The target is the ATP-dependent Clp protease adapter protein ClpS from Rubellimicrobium.

Target sequence: MTGQAHIMADRPGRDKDGGTGVKLETRTKTQRPPLYKVLILNDDYTPMEFVVHVLERFFGLSHAQAFDLMLTVHKKGLAVVGVYSYEIAETKVALVMDFAQRHQHPLQCTMEKECRPGAAP

Starting minibinder: IRISEEQEARYGSFKVLRLIRDRGMSLEEAVEEVREHFGIDPNSPRDFRLIERIIRYVRRELRRNQ

Predicted structure:
């Protein structure tokens, strides 16, 4: 009967996520997830104190590290301020950009994939 | 970044001081390390002044801690 459709509650292969995972696992055993560099770019208008604050607050840098990176951005035009997974890097960029915009500073933050050398260790 | 030459030199001097105090570098060694680290151009008159100001700040600070 119609009520016996409860036997169909065992959906076929519903819990079979493994089929896709098996193929991906075979490929991923030779690769690691890529990491992303987060960068701060120089401009002529953002106060240095604001840049130092951003580095401390959003990237957890010490005073010394933040001043170092601020000067690196100033002298070299940009600096890598951290390396993260894609999702974390994207979040950090968005937080910094939003914070700078709310404080009316043109500070730019971006990300790019890190091309790791094939170092054996 | 909106920073004056005086501020630039003052904050550059913090790194020189850390290299001397924490790593035991001589003043000359620490200044060379900082020059390379920030890409300070010894042939630029502005960057030459920057280095001179950094050294002045460092020497002043070292005398105060003696």

Every structure and every effect described here was computed by modelling the complex and judging its binding interface; nothing was measured.

The first candidate carried one mutation to the starting design, tyrosine 11 to valine, in the binder's first helix. It was expected to reduce affinity greatly, so the starting design stayed the incumbent. Tyr11 had packed against the target's Met48 and Phe67. Valine is smaller and has no aromatic ring, but the model gave no trustworthy placement for the new complex, and the old contacts alone do not explain so large a loss.

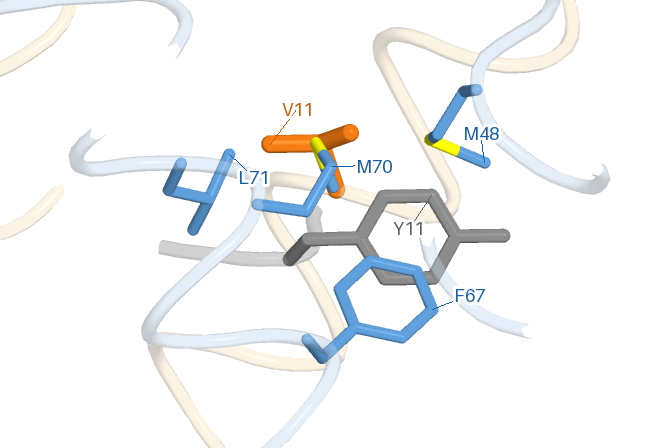
Close-up of tyrosine 11 to valine, with the old side chain in gray, the new one in orange and the target's Met48, Phe67, Met70 and Leu71 in blue. These views use one predicted model apiece and draw its polar contacts as dashes; only those that persist from model to model count as bonds in the text.

The next candidate changed glutamate 8 to histidine, also in the first helix. This mutation was expected to reduce affinity by a wide margin, and the incumbent was kept. Glu8 had packed against the target's His74 and formed a salt bridge with its Lys75. Histidine cannot supply the negative charge that pairs with a lysine, which probably contributed to the loss. The binder's new position could not be predicted reliably.

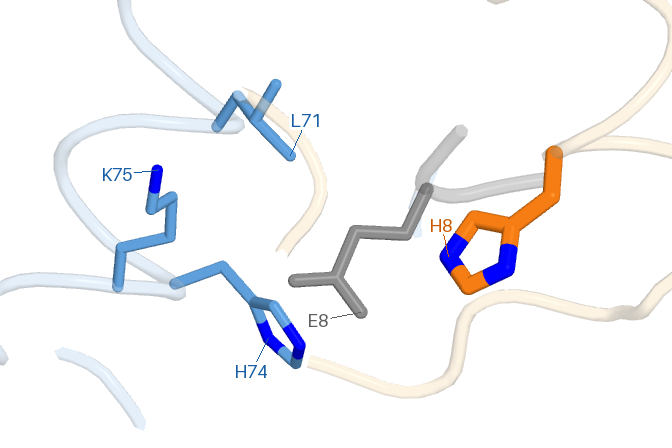
Close-up of glutamate 8 to histidine beside the target's Leu71, His74 and Lys75.

Three mutations then came together: glutamine 7 to valine and glutamate 8 to leucine in the first helix, and phenylalanine 38 to tryptophan in the second. The combination was expected to reduce affinity severely, leaving the starting design as the incumbent. Gln7 had made only marginal contact with the target's Met48 and Glu49, while Phe38 had packed on Asp68, Leu71 and Thr72. Leucine at position 8 gave up the charge that had paired with the target's Lys75, a likely part of the problem, though the three effects cannot be separated.

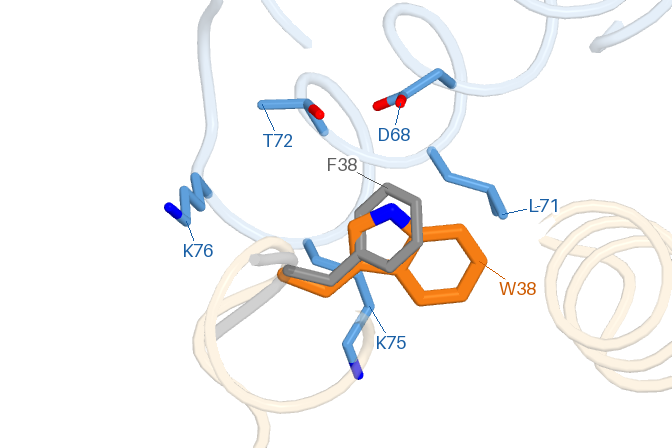
Close-up of phenylalanine 38 to tryptophan, laid onto the earlier design's pose, near the target's Asp68, Leu71, Thr72, Lys75 and Lys76.

In the third helix, leucine 50 was changed to valine. Despite its modest size, the mutation was expected to reduce affinity greatly, and the incumbent did not change. Leu50 had come only marginally near the target's Lys75, and Val50 had no steady target contact. The differences lay elsewhere: Glu8 lost its packing on the target's His74, Tyr11 on Met48 and Phe38 on Thr72. In return, the Arg2 side chain hydrogen-bonded to the backbone of the target's Tyr45, Ile3 packed on Phe67 and Gln7 on Met48. The smaller side chain may have let the binder settle differently, an indirect effect.

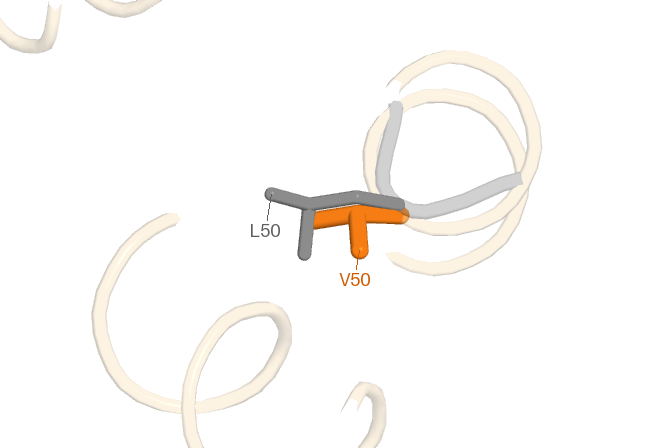
Close-up of leucine 50 to valine, with the old binder laid onto the new pose and no target residue close enough to be drawn.

The following candidate returned to position 11 of the starting design, with tyrosine 11 to isoleucine. It was expected to reduce affinity by a large amount and was not carried forward. As before, the residue at stake was the one packing on the target's Met48 and Phe67. Isoleucine is greasy and larger than valine but still lacks the aromatic ring. No dependable pose emerged, so the contacts do not show why the predicted loss was so great.

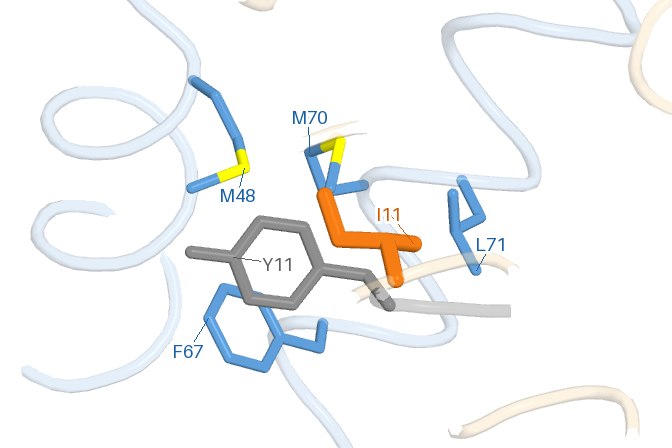
Close-up of tyrosine 11 to isoleucine near the target's Met48, Phe67, Met70 and Leu71.

Next, arginine 46 in the third helix was changed to lysine. This was expected to enhance affinity, and the candidate became the new incumbent. Arg46 had sat close to the target's Lys75, two positive charges side by side. Lys46 was still positive but no longer made steady contact with the target, and the binder's Phe38 now packed on Lys75. Relief of the repulsion between like charges is a plausible reason for the gain.

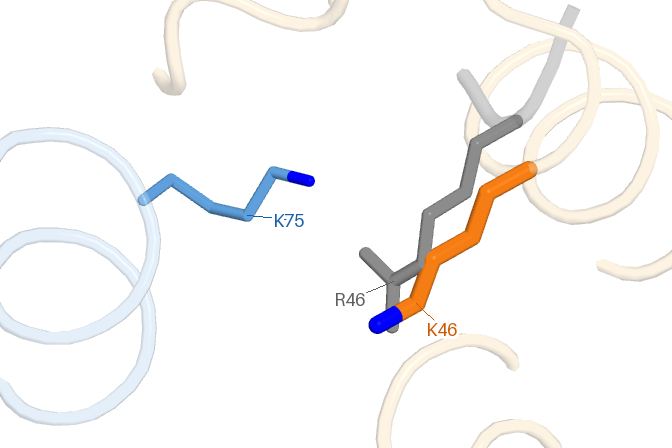
Close-up of arginine 46 to lysine near the target's Lys75.

On that background, glutamate 8 was changed to glutamine. The mutation was expected to reduce affinity greatly, so the incumbent with Lys46 remained. Glu8 still packed on the target's His74 and held the salt bridge to Lys75. Glutamine is close to glutamate in size but neutral, so the lost charge is the likeliest cause, although the model could not place this candidate with confidence.

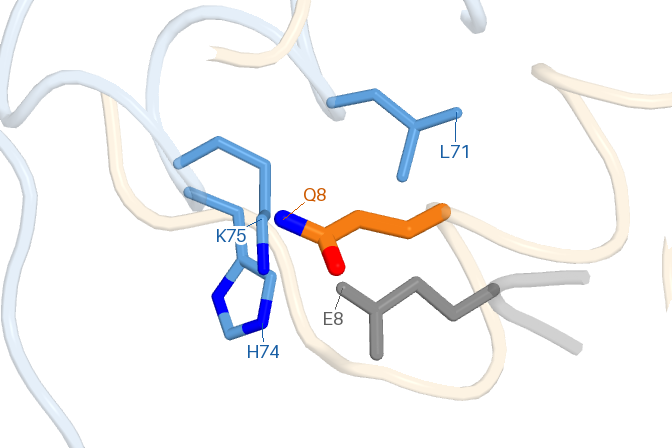
Close-up of glutamate 8 to glutamine, laid onto the earlier design's pose, near the target's Leu71, His74 and Lys75.

Another candidate combined arginine 2 to phenylalanine in the opening loop, glutamine 7 to tyrosine in the first helix and glutamate 36 to aspartate in the second. Together they were expected to reduce affinity severely, and the incumbent was retained. Arg2 had packed on the target's Pro47 and shared backbone-to-backbone hydrogen bonds with Thr46 and Met48. Gln7 had packed on Met48 and hydrogen-bonded to Glu49, while Glu36 had only skimmed Lys76. A rigid aromatic ring at position 2 may have fitted poorly, but with three changes and no reliable pose, the fault cannot be assigned.

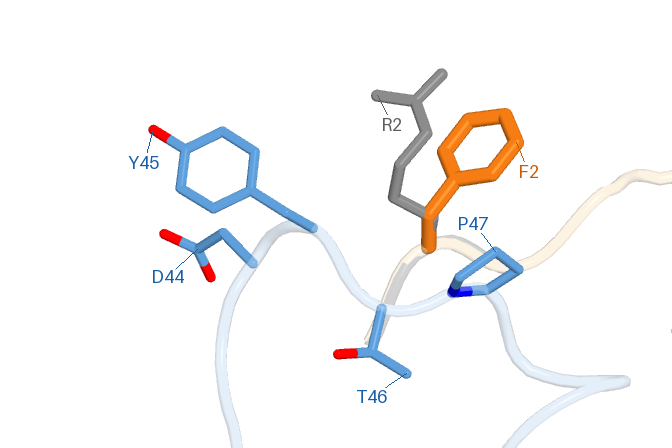
Close-up of arginine 2 to phenylalanine near the target's Asp44, Tyr45, Thr46 and Pro47.

Position 2 was then changed alone, arginine 2 to tyrosine. This single mutation was also expected to reduce affinity greatly, and it was set aside. The same packing on the target's Pro47 and backbone pairing with Thr46 and Met48 were at stake. Any residue can in principle offer its backbone for such pairing, so the bulky ring is the more likely difficulty, though no confident placement was available to confirm it.

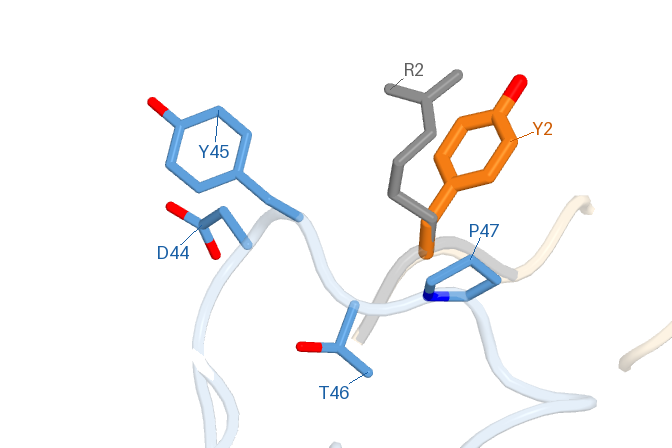
Close-up of arginine 2 to tyrosine near the target's Asp44, Tyr45, Thr46 and Pro47.

Two mutations followed: arginine 2 to isoleucine in the loop and histidine 37 to tyrosine at the second helix. The pair was expected to enhance affinity and became the new incumbent. Ile2 kept the backbone hydrogen bonds to the target's Thr46 and Met48 and packed on Tyr45 and Thr46. Tyr37 kept a backbone hydrogen bond to Lys76 but gave up the histidine's contacts with Asp68. The binder's Arg18 now formed a salt bridge with Asp68, while Gln7 lost its hydrogen bond to Glu49. The new charge pairing may have helped, but the pair does not reveal which mutation mattered more.

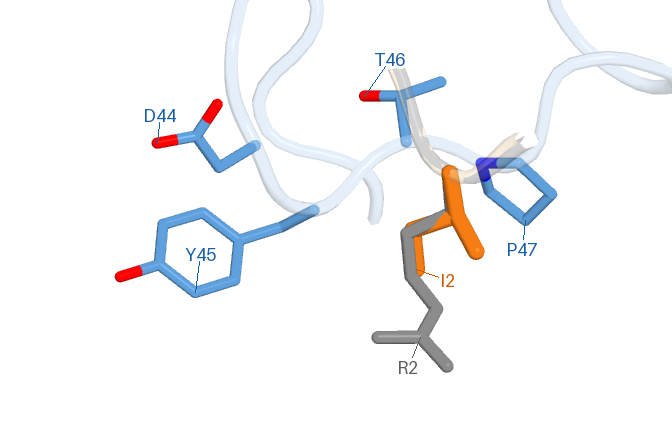
Close-up of arginine 2 to isoleucine near the target's Asp44, Tyr45, Thr46 and Pro47.

Tyrosine 11 to valine was now tried again, on this improved background. This time it was expected to enhance affinity, and the candidate became the incumbent. Tyr11 had packed on the target's Met48, Phe67 and Leu71; Val11 kept Phe67 and Leu71 but let go of Met48. The contacts do not account for the gain. Since the same mutation had been predicted to do harm in the starting design, its effect evidently depended on the rest of the binder.

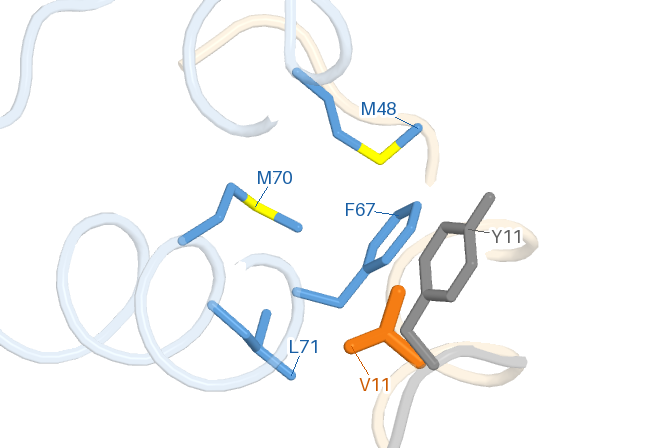
Close-up of tyrosine 11 to valine near the target's Met48, Phe67, Met70 and Leu71.

The next candidate joined isoleucine 3 to valine in the loop, glutamate 8 to arginine in the first helix and aspartate 47 to isoleucine in the third. It was expected to reduce affinity drastically, and the incumbent held. Ile3 had packed on the target's Met48, Met70 and His74. Glu8 and Asp47 had both formed salt bridges with Lys75, and Glu8 had also packed on Leu71 and His74. Removing two negative partners from a lysine, and putting a positive charge in place of one, probably hurt; what valine 3 contributed is unknown.

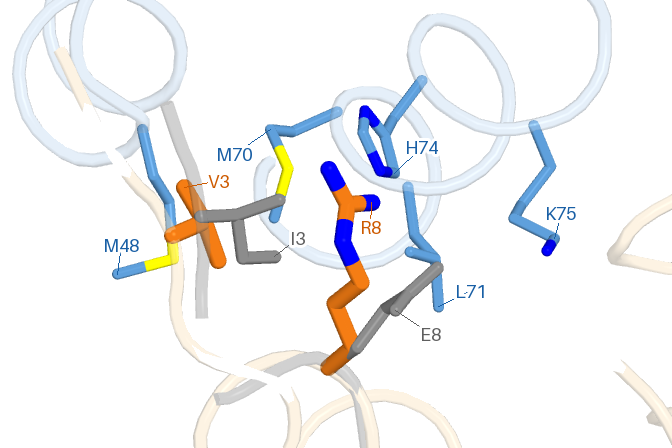
Close-up of isoleucine 3 to valine and glutamate 8 to arginine, laid onto the earlier design's pose, near the target's Met48, Met70, Leu71, His74 and Lys75.

At the very start of the binder, isoleucine 1 was changed to leucine. This was expected to reduce affinity greatly, so nothing was carried forward. Ile1 had packed on the target's Met48, Val51, Met70, Val73 and His74, and its backbone had hydrogen-bonded to Asn42 and Asp43. Leucine is just as greasy and much the same size, so the difference in side-chain shape may have mattered in this crowded spot, but the pose was too uncertain to show how.

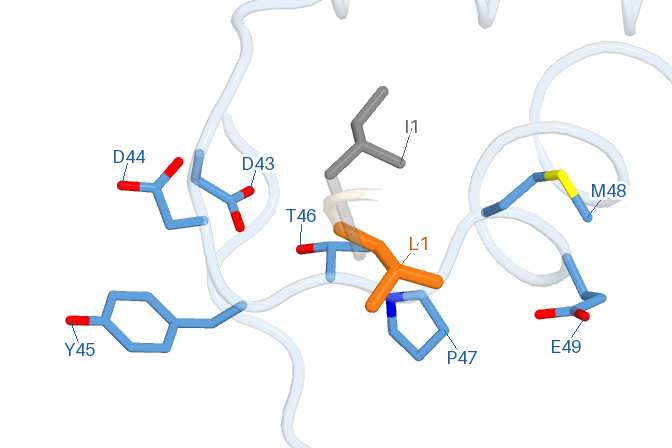
Close-up of isoleucine 1 to leucine, laid onto the earlier design's pose, near the target's Asp43, Asp44, Tyr45, Thr46, Pro47, Met48 and Glu49.

A double mutation paired glutamate 8 to aspartate with glycine 39 to glutamine, the latter in the loop after the second helix. It was expected to reduce affinity by a wide margin, and the incumbent stayed. Glu8 had packed on the target's Leu71 and His74 and bridged to Lys75; Gly39 had made only slight contact with Lys76. Aspartate keeps the negative charge on a shorter side chain, so reach may have been lacking, yet the glutamine could equally have been responsible.

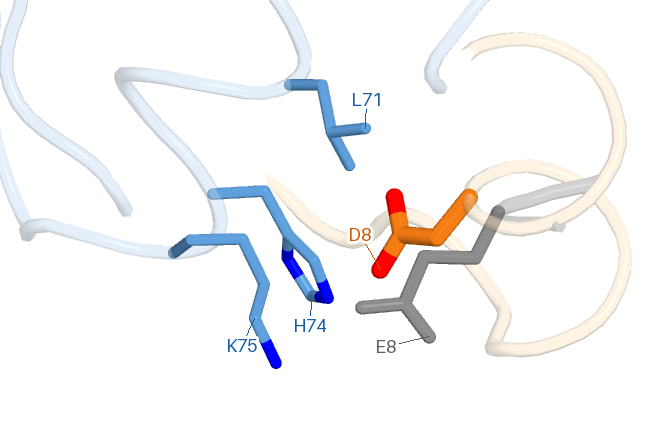
Close-up of glutamate 8 to aspartate, laid onto the earlier design's pose, near the target's Leu71, His74 and Lys75.

Lower on the first helix, arginine 18 was changed to lysine. The mutation was expected to reduce affinity greatly and was dropped. Arg18 had packed on the target's Ala64 and formed a salt bridge with Asp68. Lysine carries the same charge, so charge alone was apparently not enough here; arginine's larger, flatter end group may have been needed too.

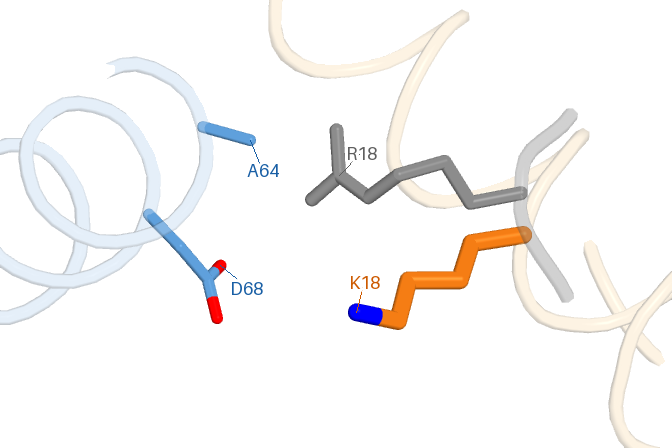
Close-up of arginine 18 to lysine near the target's Ala64 and Asp68.

Three mutations were then made at once: glutamine 7 to glutamate in the first helix, and phenylalanine 48 to arginine and arginine 60 to glutamate in the third. The set was expected to enhance affinity and became the new incumbent. Glu7 still packed on the target's Met48 but now sat close to Glu49, a like charge that would not by itself suggest a benefit. Positions 48 and 60 had no steady target contact before or after, and Glu8 lost its packing on His74. The contacts therefore leave the gain unexplained.

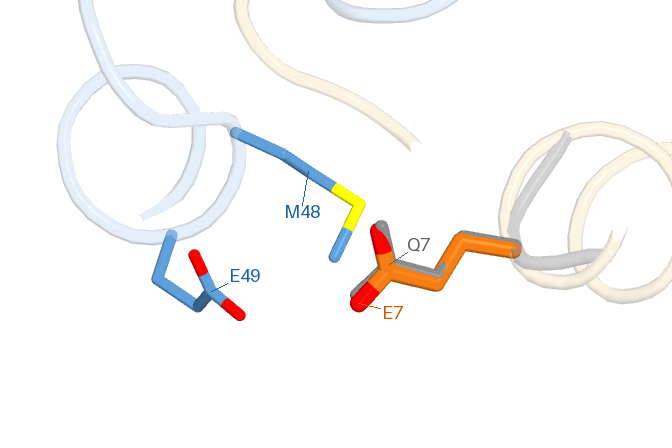
Close-up of glutamine 7 to glutamate near the target's Met48 and Glu49.

Arginine 18 was revisited, this time changed to glutamine. This was expected to reduce affinity greatly, and the incumbent was unchanged. The residue again stood to lose its packing on the target's Ala64 and its salt bridge with Asp68. Glutamine is polar but uncharged, so it could not replace the salt bridge, a probable cause of the loss.

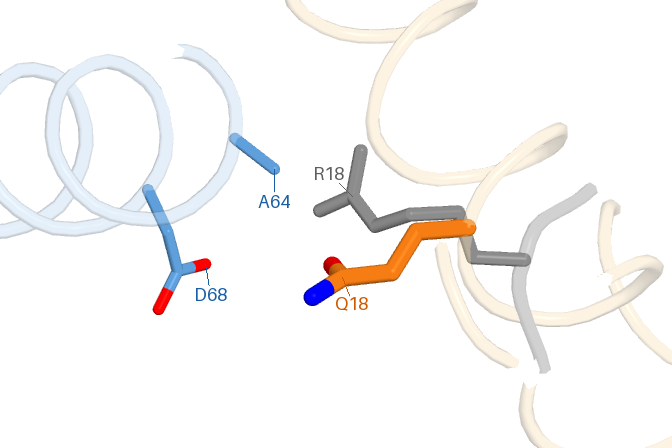
Close-up of arginine 18 to glutamine near the target's Ala64 and Asp68.

Another triple candidate carried isoleucine 2 to tryptophan, glutamate 8 to serine and glycine 39 to alanine. It was expected to reduce affinity severely and was not kept. Ile2 had packed on the target's Tyr45 and Thr46 while pairing by backbone with Thr46 and Met48; Glu8 had packed on Leu71 and bridged to Lys75. The small, neutral serine could not maintain that bridge, and the large tryptophan may also have fitted badly, but their shares cannot be told apart.

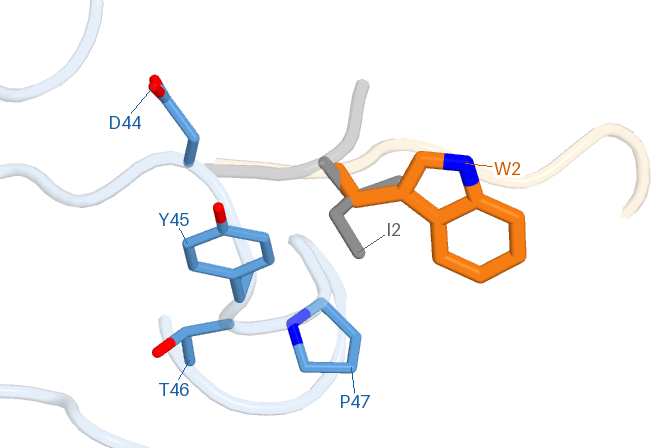
Close-up of isoleucine 2 to tryptophan near the target's Asp44, Tyr45, Thr46 and Pro47.

One further candidate combined isoleucine 2 to valine, lysine 15 to arginine in the first helix and phenylalanine 38 to tyrosine in the second. It was expected to reduce affinity, plainly but less drastically than many others, and the incumbent stood. Val2 kept all of Ile2's listed contacts, and Arg15 kept the salt bridge to the target's Asp68 but not the packing there. Tyr38 gained a hydrogen bond to Asp68 and packing on Lys75. Elsewhere, Glu8 regained His74 and Val11 reached Met70, while Arg18 lost Ala64. With contacts both won and lost, the reason for the decline remains unclear.

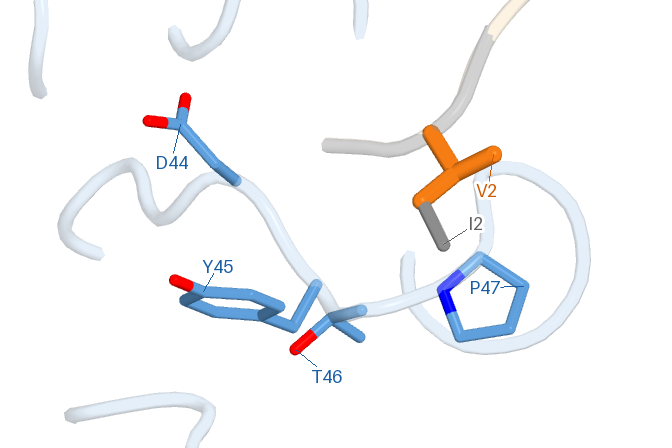
Close-up of isoleucine 2 to valine near the target's Asp44, Tyr45, Thr46 and Pro47.

The best design overall was therefore the one that introduced Glu7, Arg48 and Glu60 on top of Ile2, Val11, Tyr37 and Lys46. It was expected to bind with much higher affinity than the starting design, and its modelled interface was confident.

Final design: IIISEEEEARVGSFKVLRLIRDRGMSLEEAVEEVREYFGIDPNSPKDRRLIERIIRYVREELRRNQ

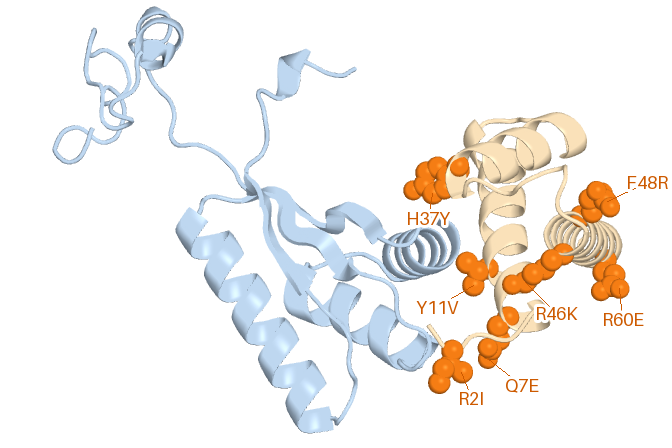
The whole final complex, with the target in pale blue, the binder in pale orange and the side chains that differ from the start shown as orange spheres.

The predictions favor a binder that lays a greasy opening strand of residues along the target's Asn42 to Met48 stretch and sets charged residues against the neighboring helix. Position 1 favors isoleucine, since even leucine was predicted to be costly. At position 2, isoleucine appeared in a successful pair, while tyrosine failed alone and phenylalanine and tryptophan failed in combinations, so aromatic rings are best avoided there. Ile3 makes useful greasy contacts, though its one replacement was never tested alone.

The target's Lys75 calls for negative partners. Glutamate at position 8 is the most consistent lesson: histidine and glutamine each failed alone, and every combination that replaced it failed as well. Asp47 also bridges to Lys75, but its importance was not isolated. Positive charge crowding that lysine is better avoided, as the change at position 46 suggests. The target's Asp68 calls for the opposite: arginine at position 18, where neither lysine nor glutamine sufficed, with Lys15 in support.

Phe38 packs well on Asp68, Leu71 and Thr72, and both of its replacements came in losing combinations, so keeping it is the cautious choice. Position 11 faces Phe67 and Leu71 and accepts valine only in the improved background, a reminder to retest a mutation once its surroundings change. Leu50 deserves to be left alone although it hardly meets the target. The gains that came with changes at positions 7, 48 and 60 are worth keeping as a set, because nothing shows which of them matters.